# Mutating a nanobody against a DUF6680 protein

The target was a DUF6680 domain-containing protein from Pseudomonadota: MTGITVSDGLLIAATILGPVAAVQAQKWLERSQNRKERKRMLFQTLMATRAVRGGSNDHVQALNLIELLFDGTNRKDKEVRDAWANYLDFLNEKIPQSEGEARTHFEKGTGLLISLLKAMGKSLGYDFNDVSLKRGVYFPQGHVDESTDQLAIRQGLAKLMKGEKPLDIKVIGS

The starting binder was a nanobody (VHH): QVQLQESGGGLVQAGGSLRLSCAASGNIFGIYIMGWYRQAPGKEREFVAAINYFGKTNYADSVKGRFTISRDNAKNTVYLQMNSLKPEDTAVYYCASLDTPYWGQGTQVTVSS

The site combined helical surface with two target loops, R53–G55 and E93–S98. The nanobody's CDR2 reached both loops, CDR1 met target V52, I95, P96, H105 and F139, and CDR3 joined framework residues around target Q97 and E99.

All structures and binding effects here came from computation, with nothing measured in the lab. Each variant was compared with the parent sequence, the best design up to that point. Numbering is sequential along each chain and follows no antibody scheme.

## A50V

A50V, in CDR2, left predicted binding about the same. Valine rested against target I95, as alanine had. Elsewhere, CDR2 gained contacts with target R53, G55 and H59, while binder Y32 lost target H105 and binder N58 stopped packing against target I95. Alanine stayed.

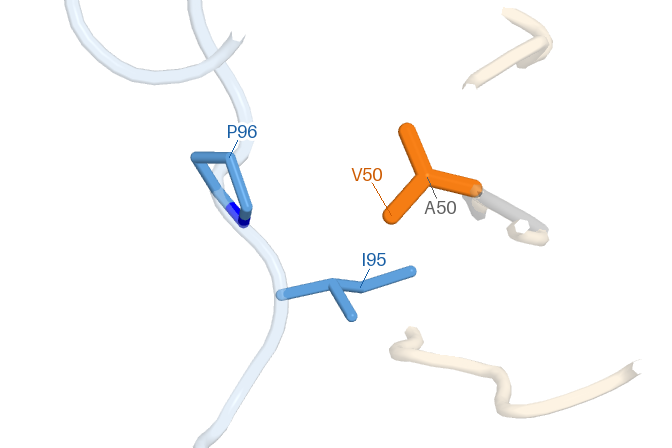
A50V beside target I95 and P96, with the old side chain in gray, the new one in orange and target residues in blue. Throughout, dashed lines are the polar contacts of just the one model drawn; the text follows the consensus of the predictions, so the two can differ.

## L98T

The CDR3 mutation L98T gave a far poorer predicted binder and was dropped. Leucine had lain against target Q97, but the variant could not be placed reliably on the target. The shorter, more polar threonine may have removed packing that helped seat CDR3.

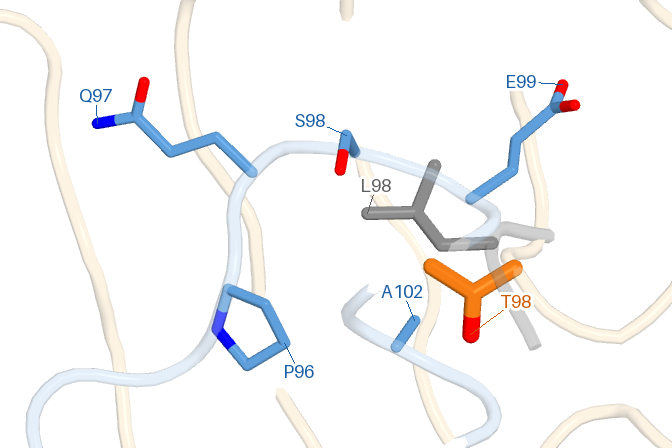
L98T laid onto the parent's pose, with target P96, Q97, S98, E99 and A102.

## A50M

With A50M, the nanobody became a poorer predicted binder. Alanine had touched target I95, whereas methionine yielded no trustworthy binding arrangement. Since valine was tolerated, the longer side chain plausibly needed more room than this spot offered. The starting sequence remained the parent.

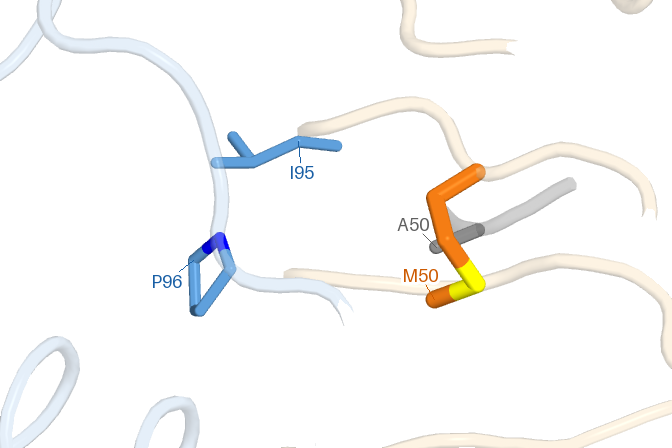
A50M near target I95 and P96.

## F29Y

F29Y, in CDR1, produced a better predicted binder and became the parent sequence. Phenylalanine had contacted target V52 and F139. Tyrosine kept only F139, while binder F54 picked up target R53. The added hydroxyl might suit a partly exposed position, but the contacts did not clearly explain the gain.

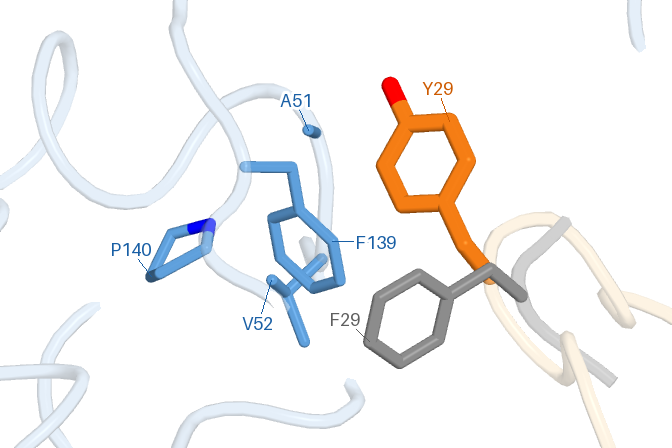
F29Y with target A51, V52, F139 and P140.

## Y53T

Y53T, in CDR2, made a far better predicted binder. Tyrosine had spread across target V52, R53 and G54. Threonine sat against target G54 and hydrogen-bonded to its backbone, and neighboring binder F54 gained target H59 and L63.

Glycine leaves its backbone accessible, so a short polar side chain probably fitted this loop more closely and let binder F54 reach the adjacent helix. The parent sequence now carried F29Y/Y53T.

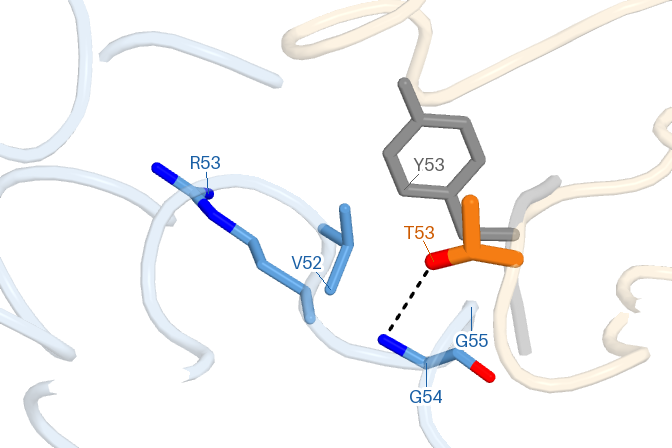
Y53T alongside target V52, R53, G54 and G55.

## N58D

A poorer predicted binder resulted from N58D in CDR2. Aspartate kept the packing against target K94 and I95, adding a salt bridge to K94 and a hydrogen bond to target Q97. However, asparagine's hydrogen bond to the I95 backbone disappeared, as did binder I33's contact with that residue.

Aspartate lacks asparagine's amide donor, and the new interactions apparently could not replace the backbone bond. Asparagine was retained.

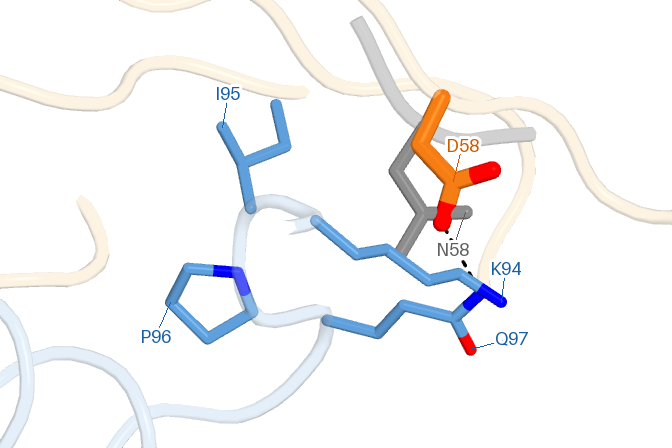
N58D next to target K94, I95, P96 and Q97.

## G30D

Predicted binding was essentially unchanged by G30D in CDR1. Glycine had only grazed target A51 and F106, and aspartate found no consistent partner, suggesting that this position contributed little. The mutation was not kept.

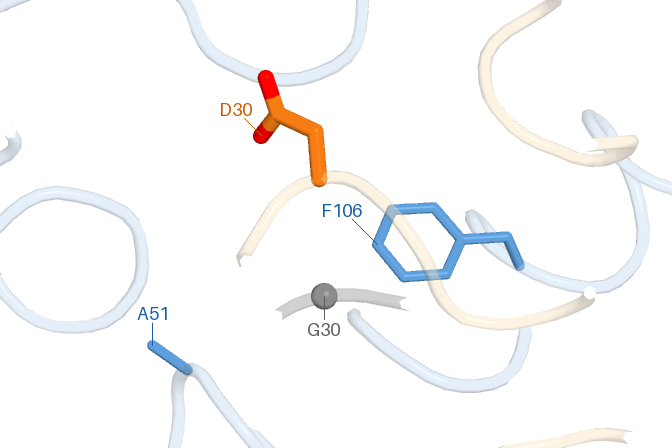
G30D with target A51 and F106.

## I51W

The CDR2 variant I51W was a poorer predicted binder and was set aside. Both side chains made only marginal contact with target I95, but other interactions suffered. Binder I33 lost target P96, binder N58 lost its packing against target I95, and framework N73 lost its hydrogen bond to the target G54 backbone. The bulky indole may have displaced the surrounding binding surface.

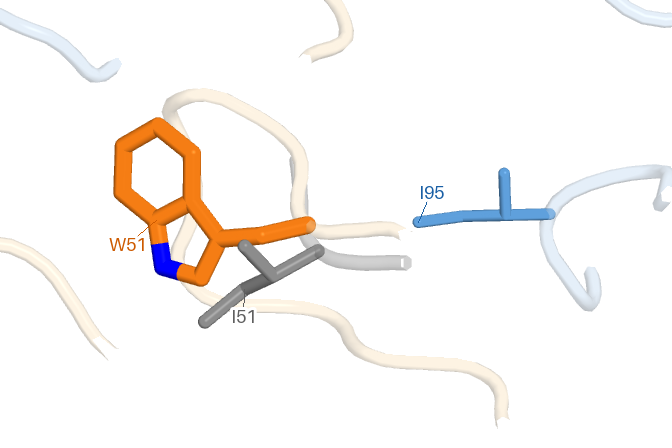
I51W and target I95.

## T53I

Introducing T53I led to a poorer predicted binder, so threonine stayed. Isoleucine touched target G54 and G55 but had no hydroxyl to bond with the G54 backbone. Binder I33 also lost target I95.

A new hydrogen bond from binder Y32 to the target A51 backbone and packing between binder K56 and target N92 did not compensate. Because both side chains are beta-branched, the comparison pointed to the value of threonine's hydroxyl.

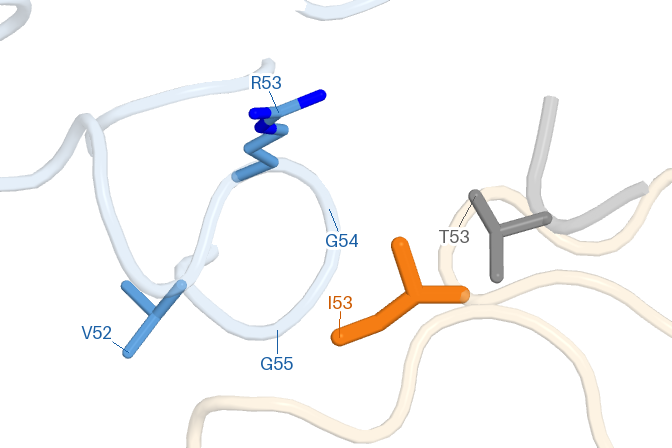
T53I beside target V52, R53, G54 and G55.

## I33T

I33T, in CDR1, was neither a better nor a poorer predicted binder and was not adopted. Isoleucine had packed against target I95 and P96, whereas threonine merely brushed I95. Binder N52 also lost that residue, while binder S25 gained target L151. Close hydrophobic packing at position 33 seemed dispensable.

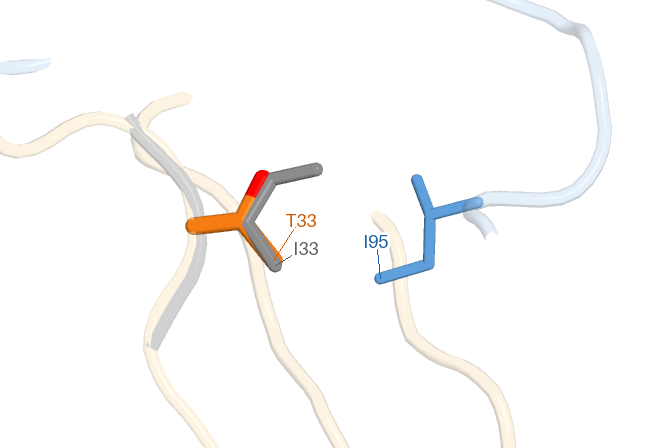
I33T near target I95, with the parent laid onto the variant's pose.

## I33L

The I33L variant came out about level with the parent sequence in predicted binding. Leucine kept target I95 and exchanged P96 for A102. Binder K56 and N73 lost hydrogen bonds to the target backbone, while the backbone of binder Y59 gained one to target Q97. These and smaller packing shifts may have offset one another, and isoleucine remained.

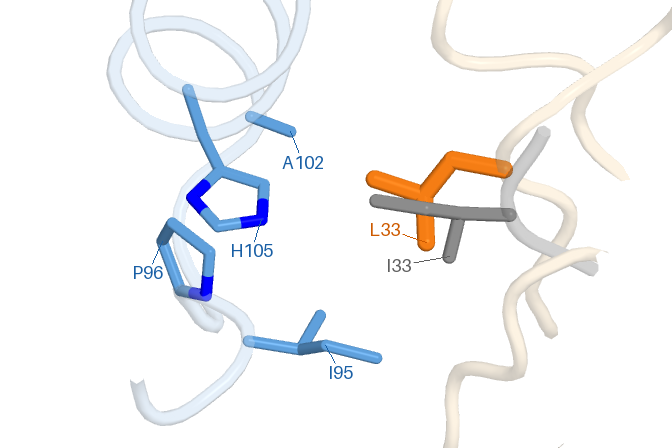
I33L among target I95, P96, A102 and H105.

## A50L

A50L yielded a poorer predicted binder and was discarded. In this parent, alanine only skimmed target I95 and P96, while leucine pressed against I95 and Q97. Together with the valine and methionine results, this suggested a size limit beside the target loop, where extra contact could mean crowding.

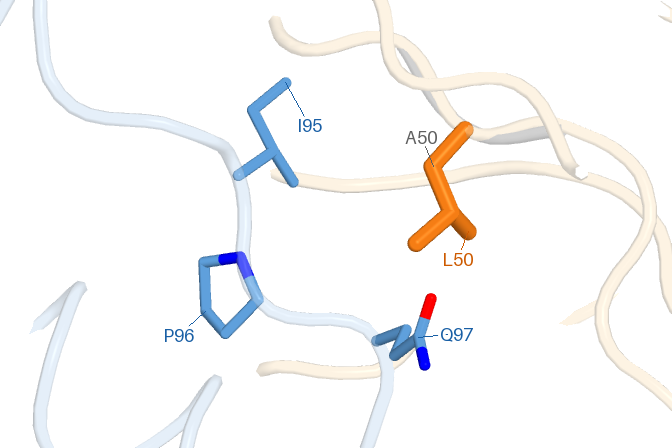
A50L with target I95, P96 and Q97, the parent superimposed on the variant's pose.

## Y29H

Y29H made no appreciable difference to predicted binding. Tyrosine, which in the current parent lay against target A51 and V52, gave way to a histidine contacting target F139. This CDR1 position appeared able to use either patch. Tyrosine was kept.

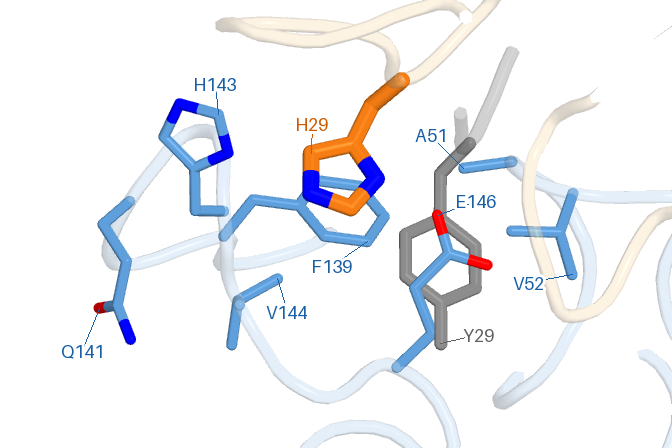
Y29H with nearby target residues including A51, V52, F139 and H143.

## Y29N

With Y29N, the nanobody was a comparable predicted binder, and the parent sequence stood. Asparagine also traded target A51 and V52 for F139, so an aromatic ring seemed unnecessary. Tyrosine, histidine and asparagine all carry a polar group that phenylalanine lacks, which might explain the earlier gain here.

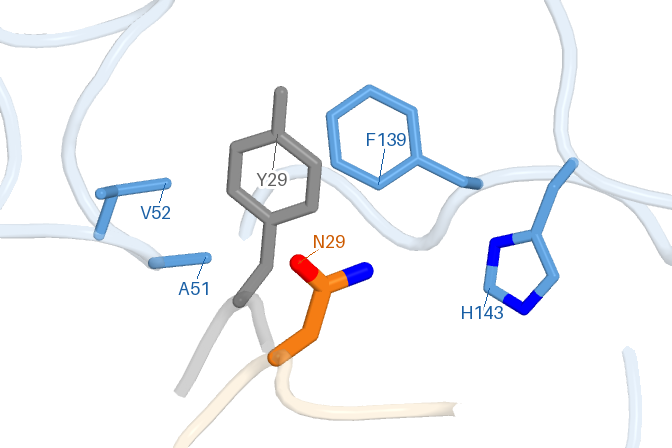
Y29N near target A51, V52, F139 and H143.

## D99L

D99L, in CDR3, gave a better predicted binder and was carried forward. Leucine retained aspartate's contacts with target A102 and F106, and its backbone formed a hydrogen bond to target R103. A nonpolar side chain probably suited this alanine and phenylalanine patch better than a carboxylate, which is costly to shield from water.

Elsewhere, binder Y29 moved from target V52 to F106, and binder Y32 and K56 gained target R53 and N92, respectively. Binder N52 lost target I95, and binder F54 lost target L63.

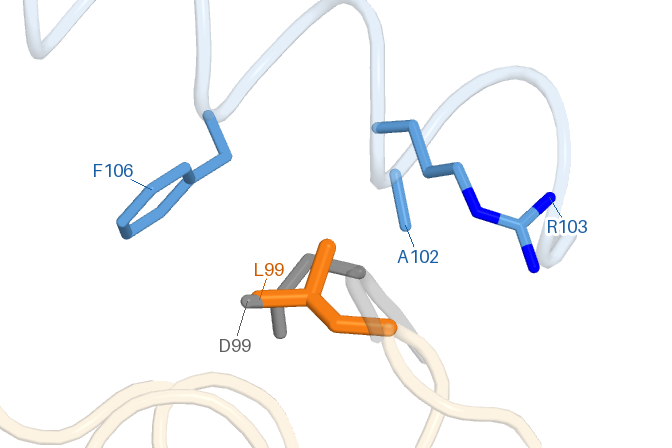
D99L beside target A102, R103 and F106.

## F54L

The CDR2 mutation F54L left a far poorer predicted binder and was rejected. Phenylalanine had contacted target R53, G54, H59, V60 and L91, but leucine reached only G54 and L91. Hydrophobicity alone appeared insufficient, with the broad, flat ring likely needed to span the loop and neighboring helices.

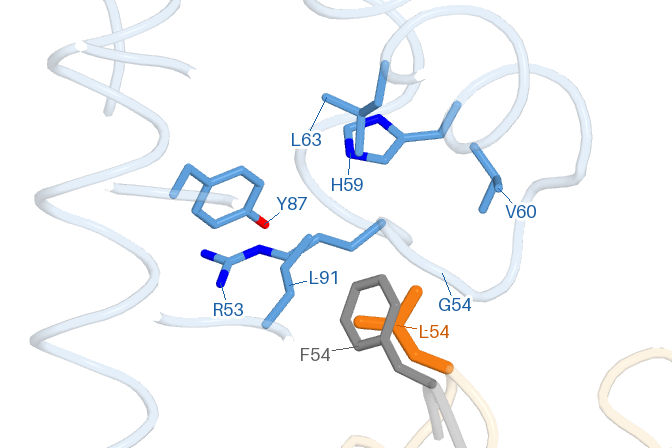
F54L among target R53, G54, H59, V60, L63, Y87 and L91.

## The final sequence

The best design was F29Y/Y53T/D99L, a far better predicted binder than the start, with a confidently modelled interface: QVQLQESGGGLVQAGGSLRLSCAASGNIYGIYIMGWYRQAPGKEREFVAAINTFGKTNYADSVKGRFTISRDNAKNTVYLQMNSLKPEDTAVYYCASLLTPYWGQGTQVTVSS

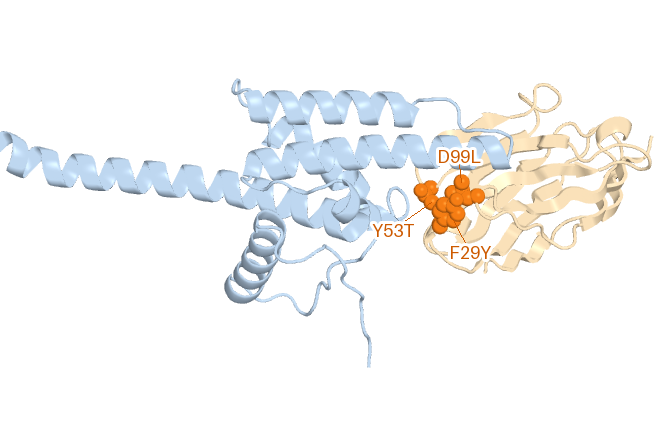
The final complex, with the target in pale blue, the binder in pale orange and the F29Y/Y53T/D99L side chains as orange spheres.

## What this target wants from a binder

The predictions favored a CDR2 that combined backbone recognition with aromatic packing. That meant a small hydroxyl-bearing residue at binder position 53 for target G54, phenylalanine at 54 for the surface around target H59, V60 and L91, and asparagine at 58 for the target I95 backbone.

In CDR3, they favored leucine at both 98 and 99, which ended up against the target helix carrying A102 and F106. CDR1 was more forgiving: position 29 accepted tyrosine, histidine or asparagine, and position 33 accepted isoleucine, leucine or threonine.

The modelled results argued against side chains longer than valine at binder position 50, tryptophan at 51, larger residues in place of threonine at 53, and aspartate at 58 or 99. The heaviest predicted losses came from swapping the ring at 54 for leucine and the leucine at 98 for threonine.